Scientist: The target is a bacterial Phage GP46 family protein.

Target sequence: MDAGIDPTTGDLTGQRINTLANAVYIRLMTPLGTWWKDPTLGSRLHELRREKDRPRVGILAKQYAEQALQPLLDDDRAKAITVTVEQPHNGWLFLHIEIMDATGNPQVFRQPVRVI

Starting minibinder: NNSHISPKRFRAVRRGLVRALKIISENPKYADALYKILFKLIPRLAEEYGPAIMARILKEVSVEAKKKNYLYAGKVKEFADFLEKLAALQ

Modelled complex:
């Protein structure tokens, strides 16, 4: 009965994650392998700073984001995740992330990524 | 996306983390295993309260842990500094 579950009320108050915004941000912006004792937390997005702003970078950004967010699916915190990429070729790339959360509610996030 | 935390809840999380480090420090034979459990919890708390709030909590935990000479005070500070950097980039 940890994590704020109270069997007398059944209330999971303020300790529950109401949105996946912080989870998405942390998992995309943490360099993969840098969180001690959790090698699965983070993303390879930081590697794209070394790439020219080519269409291949957009393909990789989508793949790296999907890999970083996969644990949300594995842990049943999300039912579905769709990542699409907007690449205006101005040194920035934008990840559009649509998540169906565990309760069936949609959540939408946009994350800028620097590629130059 | 800033989460909100009441002052009462802030103090409770801080006290719980300090107590966890106390237990780890009192049981050095099992410290690495207990630390692994604790540091799986920290990302989940950061996801709950956001990087800015969690960085503030961890800074206070690290200061108290260092004062009491608990194990891993420095590692907690490293996590606080990292989360503070993430919060600044938002």

All structures and outcomes here are computed, and none is confirmed by experiment.

What does Phe79Gln, in the binder's fourth helix, do?

Colleague: It outperforms the start by a wide margin in silico and becomes the incumbent, the design that further edits build on. Phenylalanine lies against the target's Trp35 and Trp36, while glutamine keeps only Trp35. A slimmer, polar side chain may fit more easily beside this tryptophan loop.

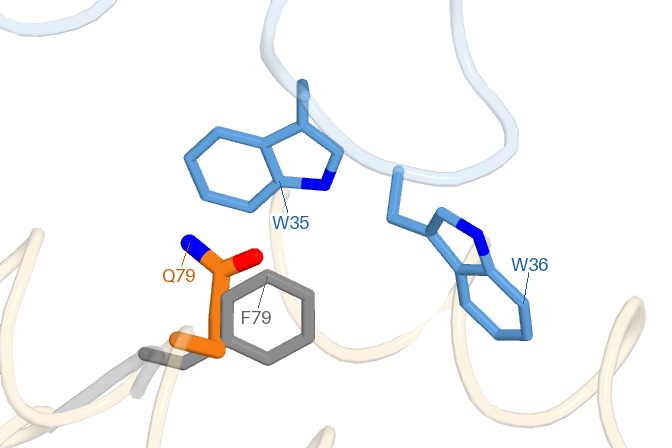
Phe79Gln beside target Trp35 and Trp36, with the old side chain gray, the new one orange and target residues blue. Here and below, any dashes link polar atoms that lie close in one sampled model; the text follows the consensus of the predictions, so the two can differ.

Scientist: And Glu47Ser, in the second helix?

Colleague: The modelled interface deteriorates sharply. Serine keeps the backbone hydrogen bond to target Asn22 and the contact with Ala23, but the salt bridges to Arg27 and Arg77 vanish and the binder shifts. Those arginines probably favor a negative partner.

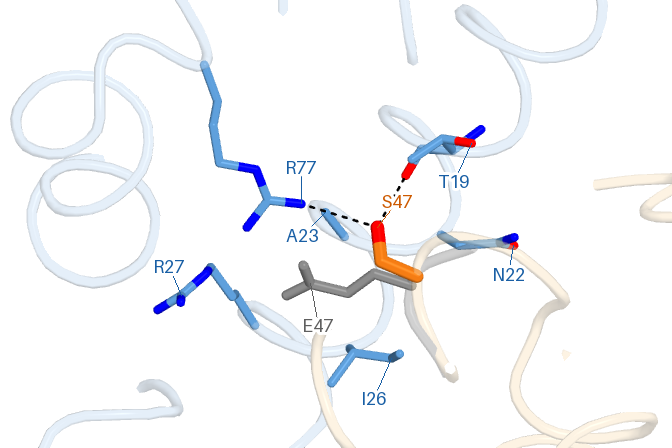
Glu47Ser with target Asn22, Ala23, Arg27 and Arg77.

Scientist: What about Ser3Asn, in the N-terminal loop?

Colleague: This variant scores above the incumbent and replaces it. Both residues hydrogen-bond to target Asn22, so the contacts alone don't explain the gain.

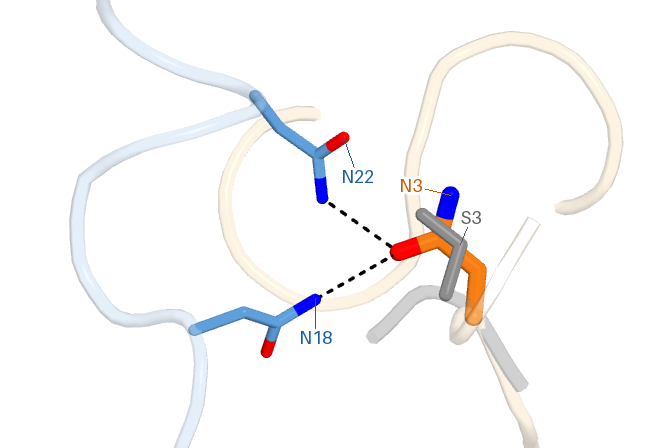
Ser3Asn near target Asn18 and Asn22.

Scientist: How does Lys75His fare in the fourth helix?

Colleague: It is expected to hurt badly. Either residue touches target Trp36, but the binder moves. Its Phe39 gains target Trp35, while its Arg44, Pro51 and Tyr72 lose target Arg77, Tyr25 and Trp36, respectively. Lysine's flexible chain may fit where a ring cannot.

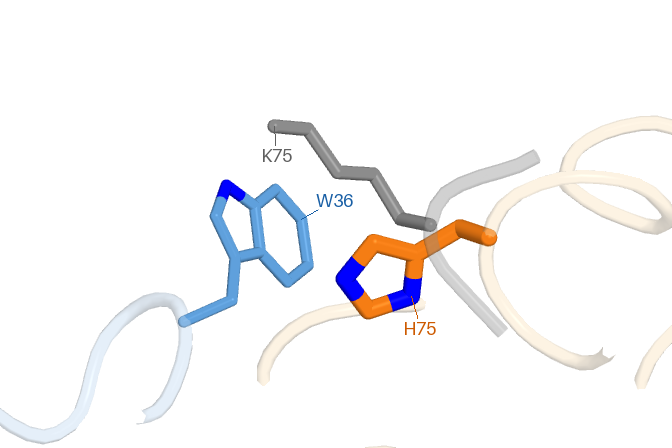
Lys75His beside target Trp36.

Scientist: What happens with Ile42Arg, in the second helix?

Colleague: It scores about level, so isoleucine stays. Isoleucine only grazes target Trp35 and Trp36. Arginine hydrogen-bonds to the Trp36 backbone, but binder Phe39 loses that tryptophan, perhaps cancelling the benefit.

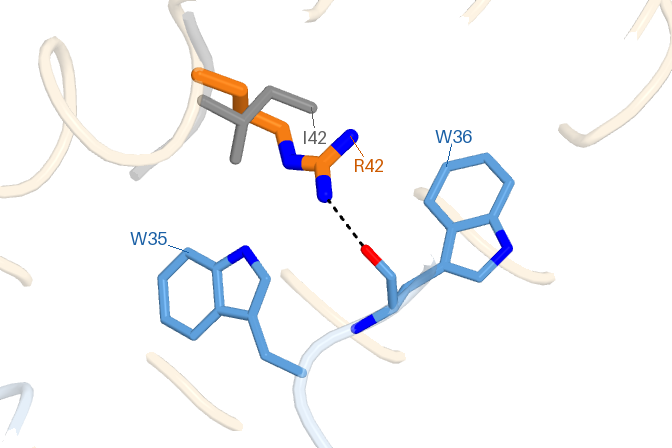
Ile42Arg with target Trp35 and Trp36.

Scientist: And Phe82Val, in the fourth helix?

Colleague: The prediction hardly changes, and the incumbent stands. Phenylalanine covers target Thr30, Pro31 and Trp35, whereas valine reaches only Trp35. The binder shifts and its Glu47 loses the bridge to target Arg27. New contacts may compensate, including binder Ile42 with target Trp35 and binder Leu86 with target Thr30.

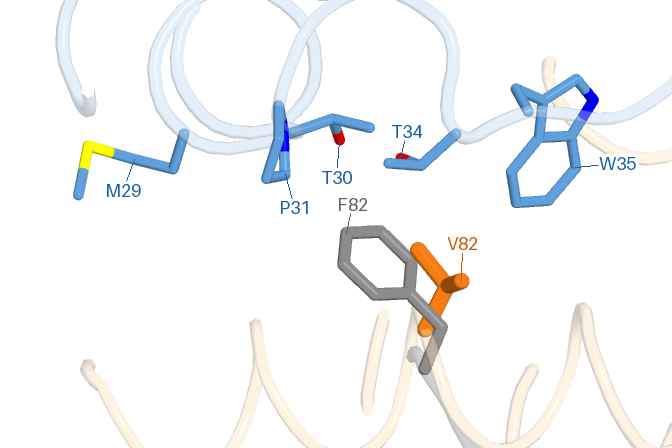
Phe82Val near target Thr30, Pro31 and Trp35.

Scientist: Back in the N-terminal loop, what does Asn3Tyr do?

Colleague: It underperforms heavily in silico. Tyrosine retains the hydrogen bond to target Asn22 and rests against Asn18 and Asn22. However, the binder resettles, gaining some contacts while its Pro51 leaves target Tyr25. The ring may be too bulky for the previous arrangement.

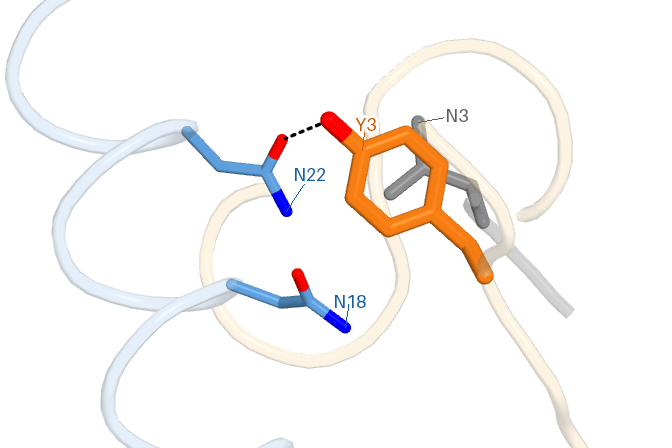
Asn3Tyr beside target Asn18 and Asn22.

Scientist: What about Leu86Trp, in the fourth helix?

Colleague: That variant is expected to be a much weaker binder. Leucine nestles against target Ile26 and Met29 and makes a backbone hydrogen bond to Tyr25. With tryptophan, the binder cannot be placed reliably, so crowding is only a guess.

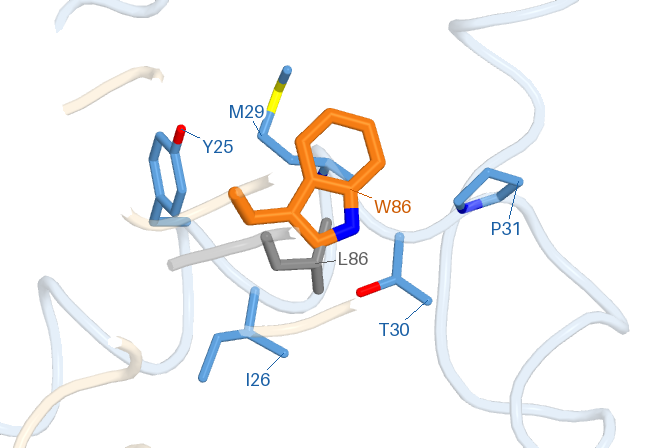
Leu86Trp with target Tyr25, Ile26 and Met29.

Scientist: And Pro51Leu, in the third helix?

Colleague: It scores far below the incumbent. Proline touches target Tyr25, and leucine adds Asn22 and Ile26. Yet the pose changes and binder Leu86 loses Ile26, suggesting that the larger side chain displaces a useful neighbor.

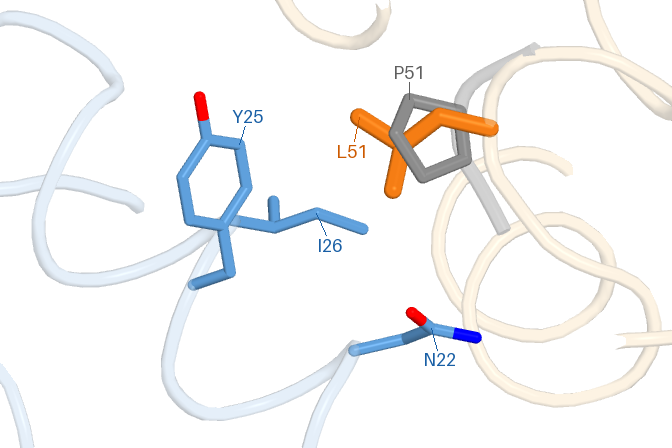
Pro51Leu near target Asn22, Tyr25 and Ile26.

Scientist: How does Ala46Glu do in the second helix?

Colleague: It is expected to hurt greatly. Alanine just brushes target Asn22, Ile26 and Trp35, and the variant has no dependable predicted placement. There may be little room for a charged group beside those hydrophobic isoleucine and tryptophan side chains.

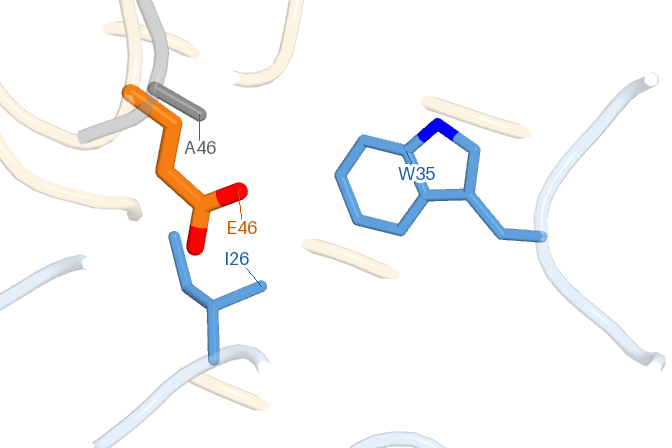
Ala46Glu laid onto the incumbent's pose, beside target Ile26 and Trp35.

Scientist: What does Phe82Leu do in the fourth helix?

Colleague: It roughly ties with the incumbent and isn't kept. Leucine holds target Thr30 and Trp35 but gives up Pro31, and binder Glu47 again loses target Arg27. Together with valine, this suggests that the position accepts several hydrophobic sizes.

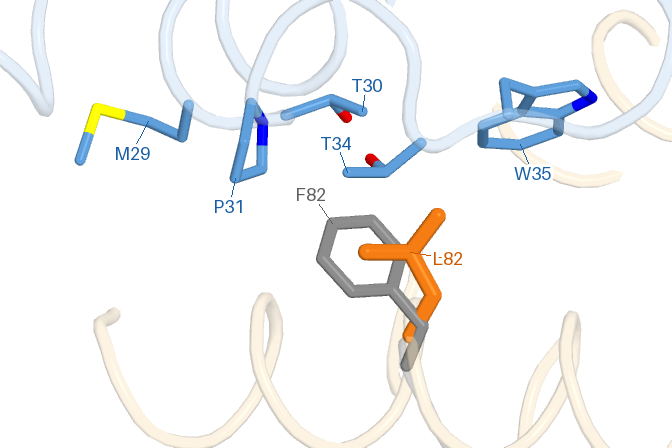
Phe82Leu with target Thr30, Pro31 and Trp35.

Scientist: And next door, Leu83Phe?

Colleague: The modelled interface deteriorates markedly. Both residues lean on target Trp35, but the binder shifts and its Phe39 also meets that tryptophan. Possibly the rigid ring forces a poorer fit.

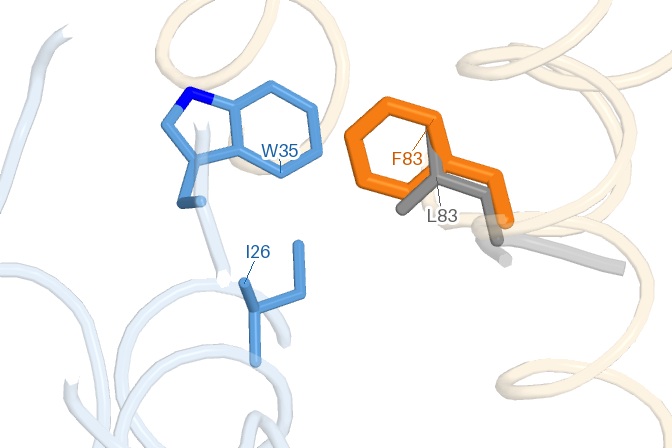
Leu83Phe beside target Ile26 and Trp35.

Scientist: What about Tyr35Ala, in the binder's second helix?

Colleague: The modelled interface improves, making this the incumbent. Tyrosine has no consistent target contact in the preceding design, whereas alanine meets target Trp36. As the pose adjusts, binder Phe82 trades target Trp35 for Thr34, and binder Arg44 eases off target Arg77. Less bulk may let the helix settle better.

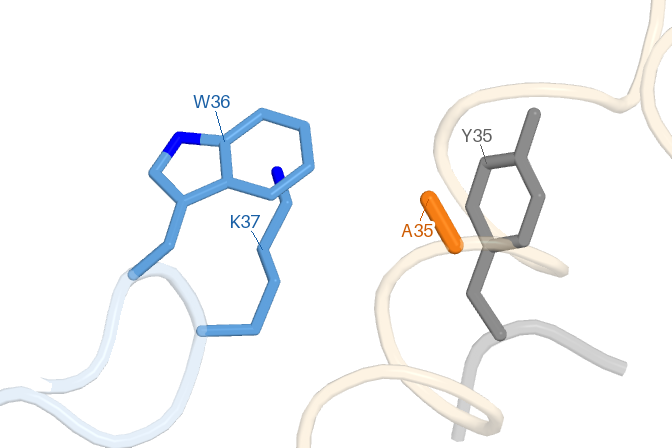
Tyr35Ala near target Trp36 and Lys37.

Scientist: How does Pro51Met fare in the third helix?

Colleague: It underperforms in silico, so proline remains. Methionine keeps target Tyr25 and adds Ile26, which binder Leu86 loses. As with Pro51Leu, a longer side chain seems to compete for that spot.

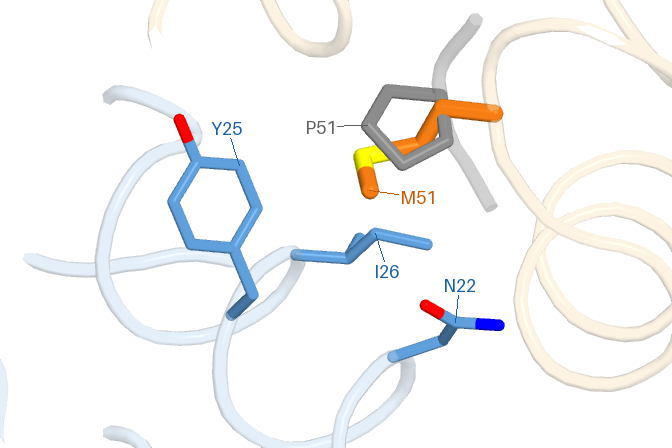
Pro51Met with target Asn22, Tyr25 and Ile26.

Scientist: And Glu48Gln, in the second helix?

Colleague: It is expected to make little difference, and glutamate stays. Either residue merely skims target Asn22, so this charge appears to matter little.

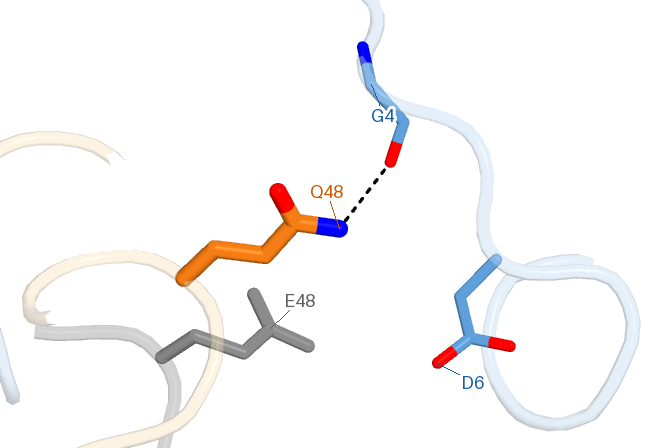
Glu48Gln with target Gly4 and Asp6.

Scientist: What happens with Leu86Phe, in the fourth helix?

Colleague: Predicted binding is far weaker. The backbone hydrogen bond to target Tyr25 and the Met29 contact survive, but the ring meets Thr30 instead of Ile26. Given the tryptophan result, this site appears to prefer leucine's shape to an aromatic ring.

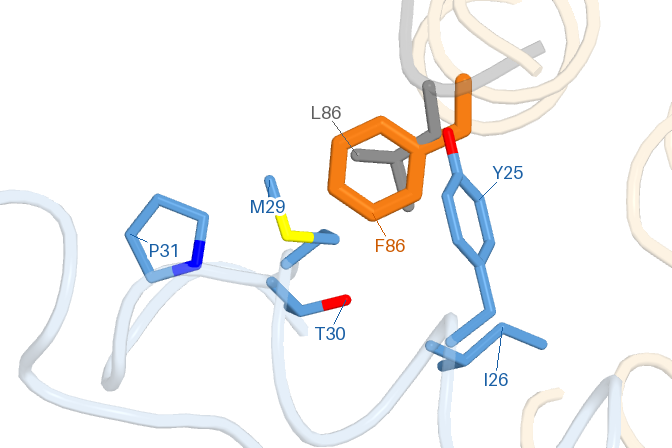
Leu86Phe beside target Tyr25, Ile26, Met29 and Thr30.

Scientist: And Leu83Lys, in the same helix?

Colleague: It scores far below the incumbent. Lysine still touches target Trp35, but despite new contacts elsewhere, binder Leu86 loses target Ile26 and binder Phe82 loses target Thr34. Since phenylalanine also fares badly, both shape and hydrophobicity probably count here.

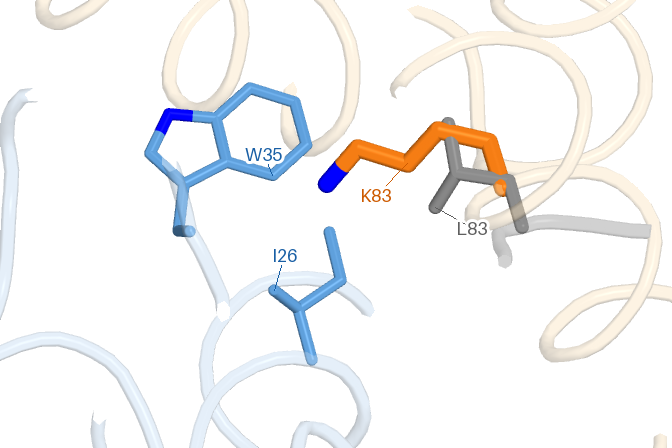
Leu83Lys near target Ile26 and Trp35.

Scientist: Which design comes out best overall?

Colleague: The one carrying Ser3Asn, Tyr35Ala and Phe79Gln, which is expected to be a much stronger binder than the start.

Its sequence: NNNHISPKRFRAVRRGLVRALKIISENPKYADALAKILFKLIPRLAEEYGPAIMARILKEVSVEAKKKNYLYAGKVKEQADFLEKLAALQ

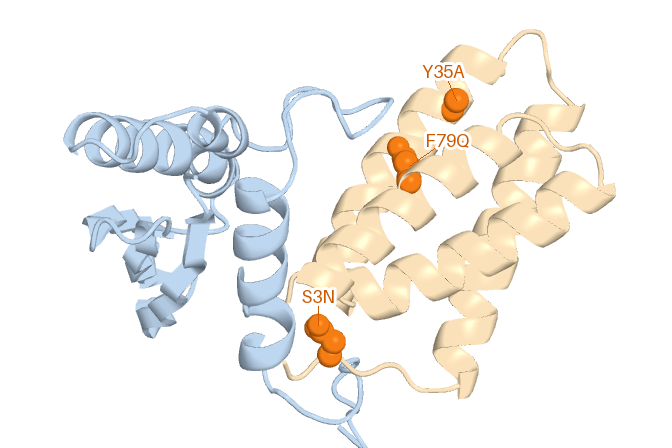
The whole final complex, with the target pale blue, the binder pale orange and side chains that differ from the start as orange spheres.

Scientist: So what does this target want from a binder?

Colleague: Around the target's Trp35 and Trp36, the predictions favor binder Ala35, Lys75, Gln79 and Leu83, all preferred to the ring-bearing alternatives tried. Along the target helix bearing Tyr25, Ile26 and Met29, they favor a compact Pro51 and an aliphatic Leu86 on the binder, with a small Ala46 nearby. The preferred polar partners are an acidic Glu47 facing target Arg27 and Arg77, although the Arg27 bridge seems dispensable, and Asn3 hydrogen-bonding to target Asn22.

Binder positions 42, 48 and 82 tolerate the edits tried. The predictions argue against charge at 46 or 83, aromatic rings at 3, 75, 79, 83 or 86, and long side chains at 51. Added contacts often come with a poorer prediction, so they favor preserving the fit, particularly binder Leu86 against target Ile26, over adding bulk.